Client: The site on my target, an Hsp20/alpha crystallin family protein from Methanotrichaceae, mixes greasy and charged side chains on strands and loops. How can a minibinder cover the greasy parts while satisfying the polar ones?

The target, possibly a single domain, is: MEETIATPNICVYPDEAAETMNIEIELPGMEKENINFNIYENGFYMVAKKKGLKYMASYALASPVEQDRAVAKYANGLLTVKVPYKKALFDKGVKVDIE

The starting binder is: SQLEKVVKTLVPLVLLEIKELGLEDDVEEIEAEGEYFDEDDNRYYEVDIEVIVNNKTHTIEVKIPKDREAVGFTFTYN

Structure prediction before any mutation:
Amino acid sequence: MEETIATPNICVYPDEAAETMNIEIELPGMEKENINFNIYENGFYMVAKKKGLKYMASYALASPVEQDRAVAKYANGLLTVKVPYKKALFDKGVKVDIE
Amino acid sequence: SQLEKVVKTLVPLVLLEIKELGLEDDVEEIEAEGEYFDEDDNRYYEVDIEVIVNNKTHTIEVKIPKDREAVGFTFTYN
């Protein structure tokens, strides 16, 4: 009997400041050690395995990301990845003291 | 260019899917071609990926709208 292959529920959205891409992947009942996530400037690939079930997904990203700064966390059946966009669309102001 | 970077990203993703299916040693050719469209405020890339596995051609078409953050795609071996 071959493994069942399925696509997980995935949500991708920017943070409020449009500085960080959030990737949320529903992976219920997984062991963290069986989750593999690879990210590139304009795409990501994931595979997660458990007995009889393999989740696979490939995504193309519309905006480039700084792949070396991606951070991934798995908790409560949810894989959360945060990765900065290569070009921030919002710049923080600097307070100028008045002499 | 940004289109060229998008096209270059998708090729390794397809190869990773093929590897997960155990077919990496059977890949004979992979080619990707992309085009940018700007139609009445509807901007998108369209990337066509052609891969030959076991003498059979497989085509993946990925349409990446600029107003979405990401688009999913998959390789299907027949």
């Amino acid at each position: 009997m071959e493994e069942t292959i399925a696509t997980p529920n995935i949500c991708v959205y920017p943070d409020e400041a449009a500085e960080t891409m959030n990737i949320e992947i529903e992976l219920p009942g997984m062991e963290k050690e069986n989750i593999n996530f690879n990210i590139y400037e304009n795409g990501f690939y994931m595979v997660a395995k458990k007995k009889g079930l393999k989740y696979m997904a490939s995504y193309a990203l519309a905006s480039p990301v700084e792949q070396d700064r991606a951070v991934a966390k798995y908790a409560n059946g949810l894989l959360t990845v945060k990765v900065p966009y290569k070009k921030a669309l919002f710049d923080k102001g600097v307070k100028v003291d008045i002499e | 260019s940004q289109l060229e970077k998008v096209v270059k990203t998708l090729v390794p993703l397809v190869l990773l899917e093929i590897k997960e299916l155990g077919l990496e040693d059977d890949v004979e050719e992979i080619e990707a071609e992309g085009e940018y469209f700007d139609e009445d405020d509807n901007r998108y890339y369209e990337v066509d990926i052609e891969v030959i596995v076991n003498n059979k051609t497989h085509t993946i078409e990925v349409k990446i709208p600029k107003d979405r953050e990401a688009v999913g795609f998959t390789f299907t071996y027949n």

Consultant: All structures and shifts in binding here are predictions, with nothing measured. The binder lays its first helix across target Y40, Y45 and M56, while its fourth strand pairs with the backbone of target S58 and A60. Each variant is compared with the current lead, initially this design.

Client: What does T74->N do in the binder?

Consultant: It ranks about level, so the lead stays. Neither polar side chain makes steady contact with the target from this loop.

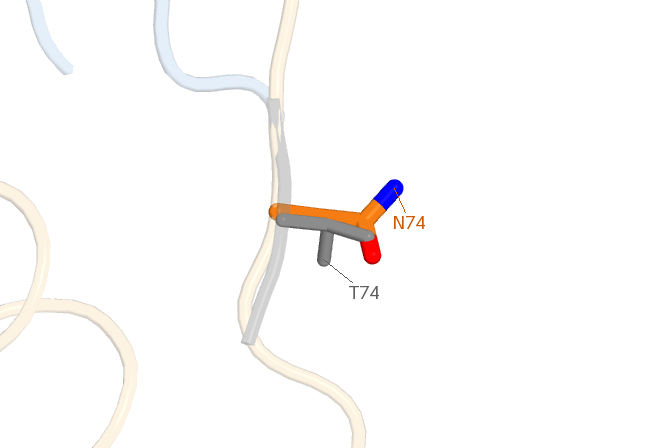
T74->N, with no target residue near enough to draw; close-ups show old side chains gray, new ones orange and target residues blue. In every panel, a dashed line is a polar contact in that particular model; the discussion ignores those that don't recur across predictions.

Client: And T9->Y + E20->Y + E69->L?

Consultant: That ranks far lower, with no reliable pose. In the lead, helix residue T9 touches target Y40 and N42, E20 forms salt bridges with target K49 and K54, and loop residue E69 hydrogen-bonds to target Y85. Losing those carboxylates may hurt, but the changes cannot be separated.

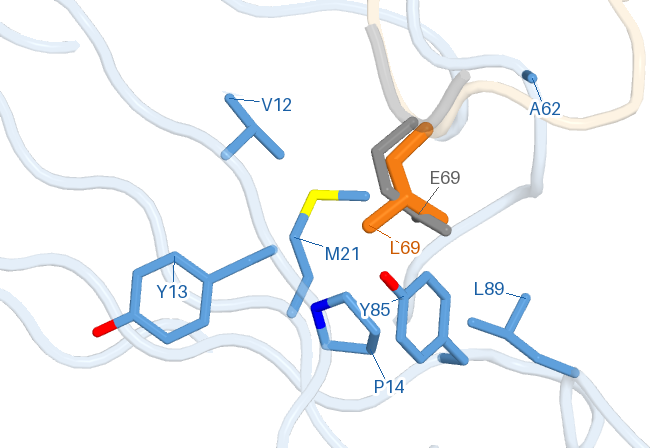
E69->L near target V12, P14 and Y85.

Client: What about L13->V + A70->L + F73->L?

Consultant: It ranks far lower, and its placement is uncertain. The lead's L13 rests on target Y40, G43 and F44; on the fourth strand, A70 meets target V12, Y59 and L61, and F73 covers target S58 through A60. All remain hydrophobic, suggesting that shape matters.

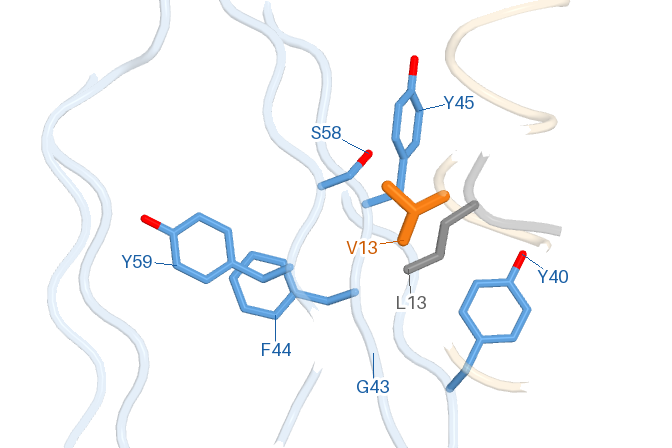
L13->V, laid onto the earlier design's pose, near target Y40, G43 and F44.

Client: How does E69->G fare?

Consultant: It ranks higher and becomes the current lead. Glycine gives up contact with target V12, P14 and Y85 but keeps the backbone hydrogen bond to target A62. Binder Y45 now touches that alanine, and binder R68 gains a backbone hydrogen bond with target S63. A more flexible loop may settle more easily.

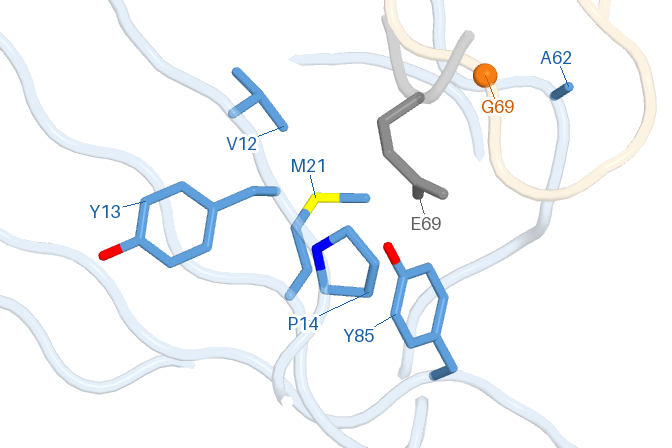
E69->G near target V12, P14, A62 and Y85.

Client: What about T9->Y alone?

Consultant: The variant ranks lower and is dropped. Threonine touches target N42; tyrosine also reaches target Y40 and hydrogen-bonds to target E41. However, binder V6 loses target N42, so the ring may disturb how the helix sits.

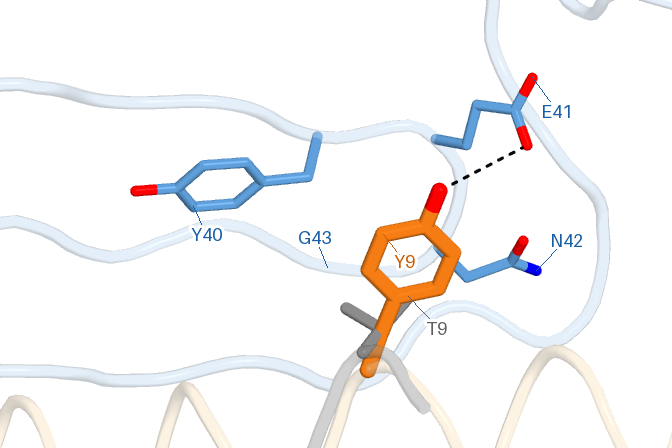
T9->Y beside target Y40, E41 and N42.

Client: And I64->Y?

Consultant: Far lower in rank. On the third strand, isoleucine covers target A60 and A62, whereas tyrosine keeps only A62. Binder Y45 and R68 also lose their recently gained contacts. The ring is probably too bulky for this patch of small side chains.

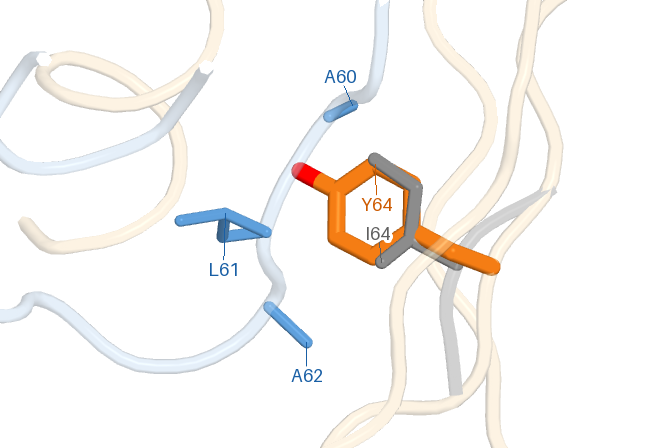
I64->Y beside target A60, L61 and A62.

Client: How about E17->V + Y45->S + V71->L?

Consultant: This ranks far lower, without a dependable pose. The lead's E17 lies against target Y45 and M56 and hydrogen-bonds to target S58, a bond valine's side chain cannot make. Binder Y45 touches target A62, and binder V71 pairs with target A60 through its backbone. Any of these changes could be responsible.

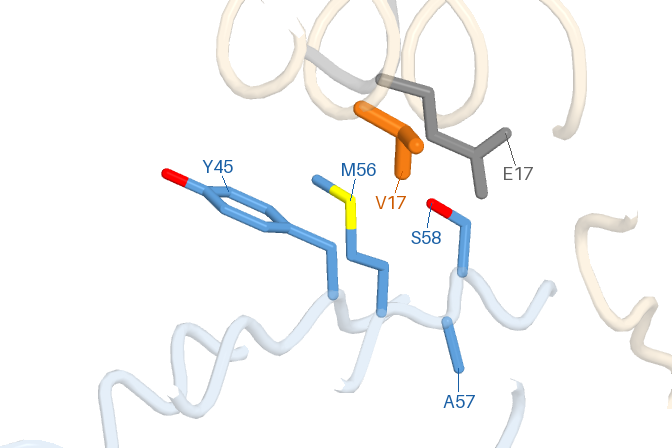
E17->V near target Y45, M56 and S58.

Client: What happens with L13->K + L21->N + P65->A?

Consultant: The ranking falls far lower, and no convincing pose emerges. Binder L21 only grazes target I5 and M56, as P65 does target A62. L13 sits against target Y40 and G43, where burying a charge could be costly, though that change is not isolated.

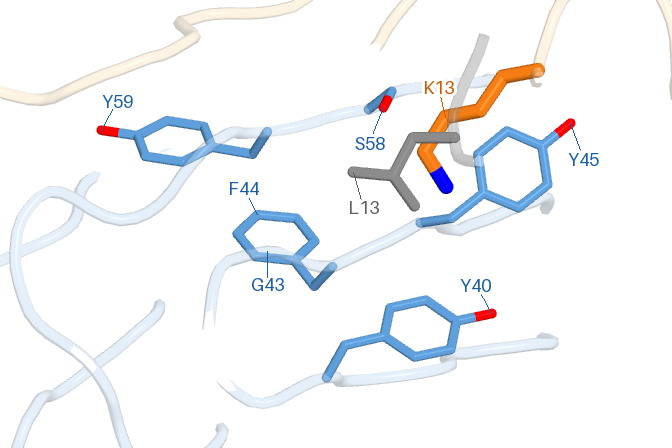
L13->K near target Y40, G43 and F44.

Client: And Q2->I + E17->N + P65->I?

Consultant: It ranks far lower, with the pose unresolved. Isoleucine cannot reproduce the hydrogen bonds from binder Q2 to target N42 and A62, and asparagine may be too short to replace E17 at target S58. Replacing proline could also alter the backbone, so the cause stays open.

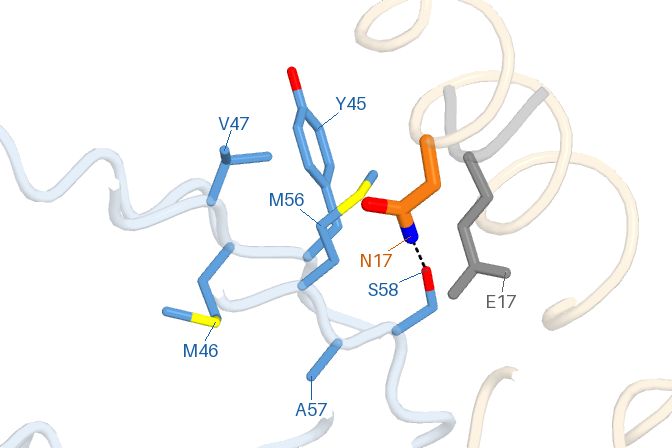
E17->N near target Y45, M56 and S58.

Client: What does the binder's Y45->F do?

Consultant: Its rank is essentially unchanged, and tyrosine stays. This second-strand position loses steady contact with target A62, and binder Q2 slips off target P64. Neither contact appears essential.

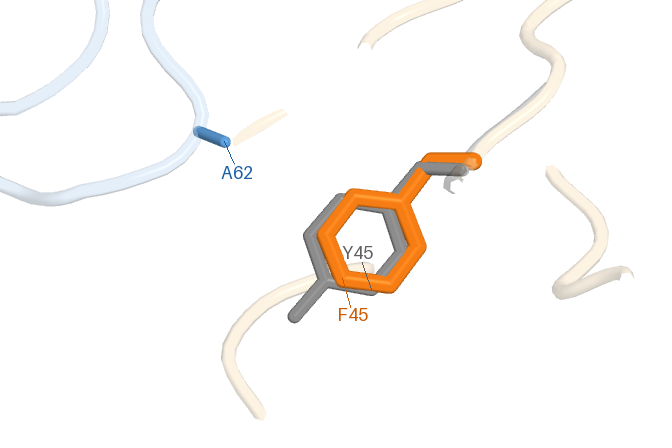
Binder Y45->F near target A62.

Client: And F73->L by itself?

Consultant: It ranks far lower. Leucine retains the backbone hydrogen bond and packing with target S58 but loses target Y59 and A60, while binder E20 loses its salt bridge to target K49. The broad, flat ring seems to cover this strand in a way leucine cannot.

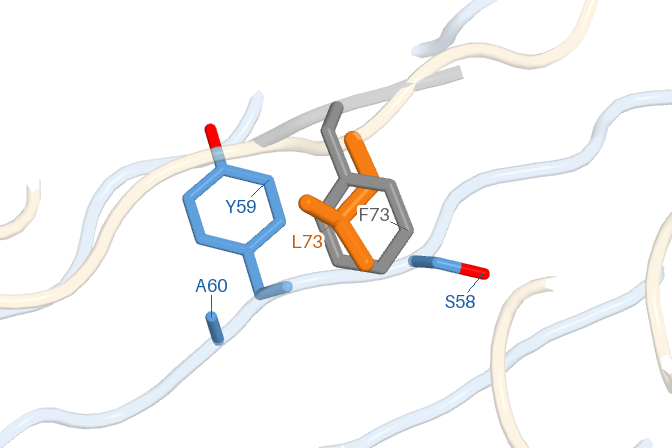
F73->L beside target S58, Y59 and A60.

Client: What about P12->K + K66->L + T74->N?

Consultant: This ranks higher, and all three carry forward in the current lead. Proline had no steady target contact, whereas K12 lies against target Y40; removing proline may also regularize the helix. L66 skims target A62 much as lysine did, and N74 grazes target T7.

Binder L13, L16 and L21 gain packing on target S58, Y40 and M56, respectively, although binder R68 and G69 lose their backbone bonds to target S63 and A62. T74->N was neutral alone earlier, but no single change can take the credit.

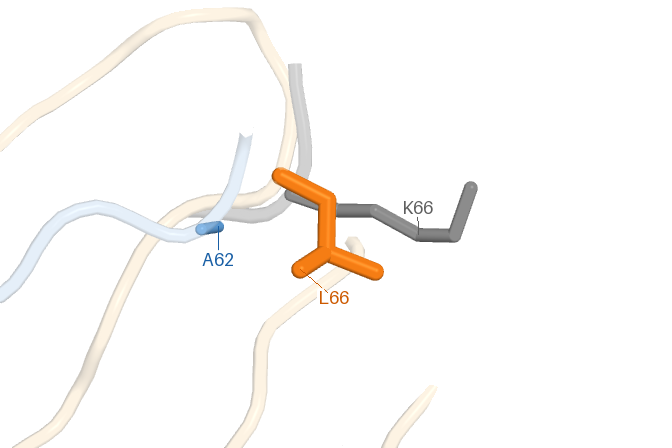
K66->L near target A62.

Client: How does L13->I + E20->L + F73->I do?

Consultant: The combination ranks far lower. I13 keeps target Y40 but trades S58 for G43 and F44. L20 forfeits the salt bridges to target K49 and K54, and binder E17 loses target Y45 and M56. I73 misses target Y59 and A60, as leucine did, making it a plausible contributor.

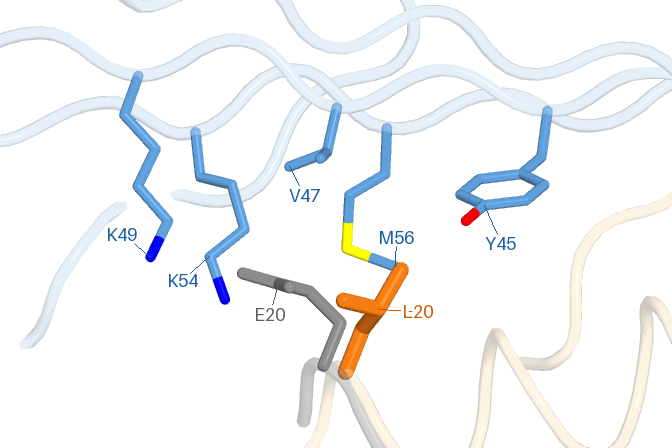
E20->L near target K49, K54 and M56.

Client: And R68->E?

Consultant: It ranks about the same, leaving the lead in place. This loop position exchanges packing and a backbone hydrogen bond with target Y85 for contact with target L89. Binder G69 regains its bond to target A62, and N74 bonds to target T7, perhaps compensating.

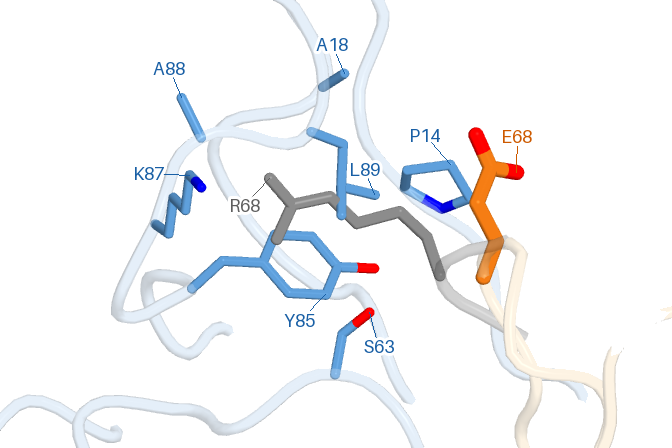
R68->E near target Y85, K87 and L89.

Client: What about A70->R?

Consultant: That variant ranks far lower and has no trustworthy pose. Alanine tucks against target V12, and this hydrophobic spot probably cannot accommodate a long, charged side chain.

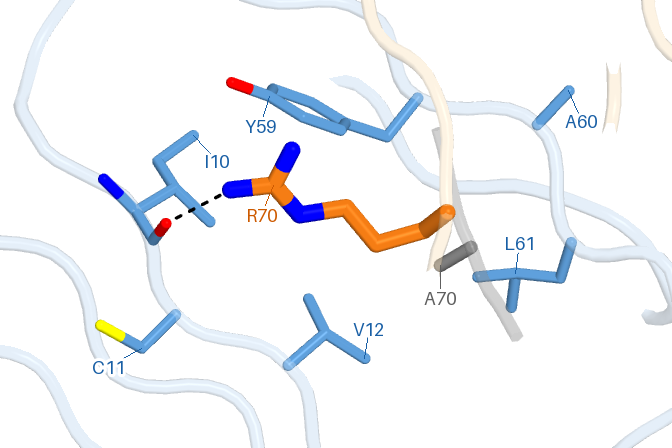
A70->R near target V12, Y59 and L61.

Client: And R68->D?

Consultant: It ranks far lower. Aspartate hydrogen-bonds to target S63 but abandons target Y85. Binder L21 loses target M56, F73 loses target Y59, and E20 loses its backbone bond with target K54. Since glutamate is tolerated, charge alone is an unlikely cause; the shorter side chain may pull the binder out of position.

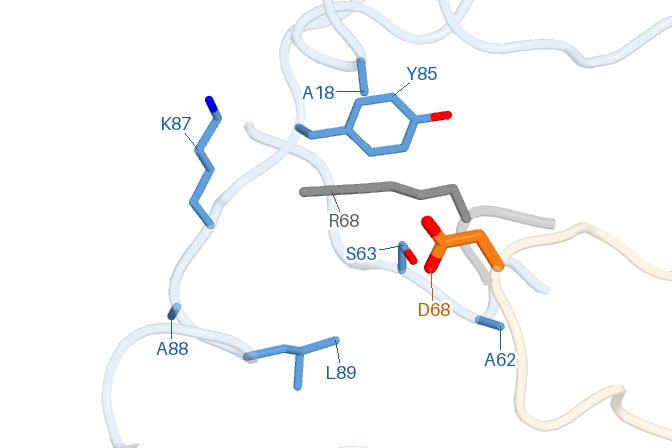
R68->D near target S63, Y85 and K87.

Client: Which design comes out best overall?

Consultant: The one carrying P12->K + K66->L + E69->G + T74->N, which ranks far higher than the start and has a confidently predicted interface.

Its sequence is: SQLEKVVKTLVKLVLLEIKELGLEDDVEEIEAEGEYFDEDDNRYYEVDIEVIVNNKTHTIEVKIPLDRGAVGFNFTYN

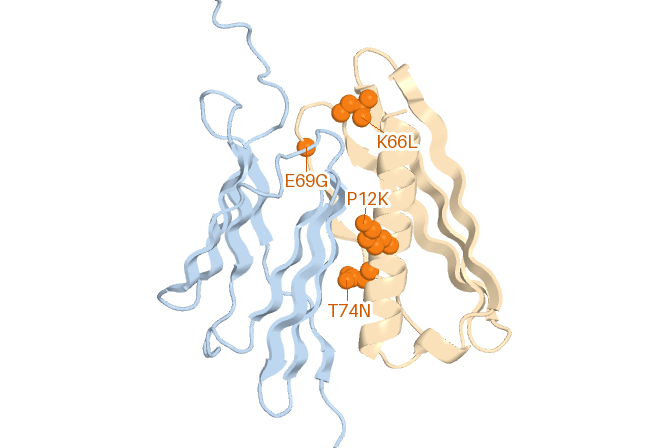
The final complex, with target pale blue, binder pale orange and side chains differing from the start as orange spheres.

Client: So what does this target want from a binder?

Consultant: The predictions favor backbone pairing from binder V71 and F73 to target A60 and S58, with an aromatic ring at 73, compact hydrophobic I64 over target A60 and A62, and small A70 against target V12. Glycine is favored over glutamate at binder position 69.

On the helix, the favored design places K12, L13 and L16 against target Y40, E17 at target S58, and acidic E20 by target K49 and K54, though these positions are not tested singly. The predictions disfavor tyrosine at binder positions 9 and 64, arginine at 70, aspartate at 68 and smaller aliphatic side chains at 73.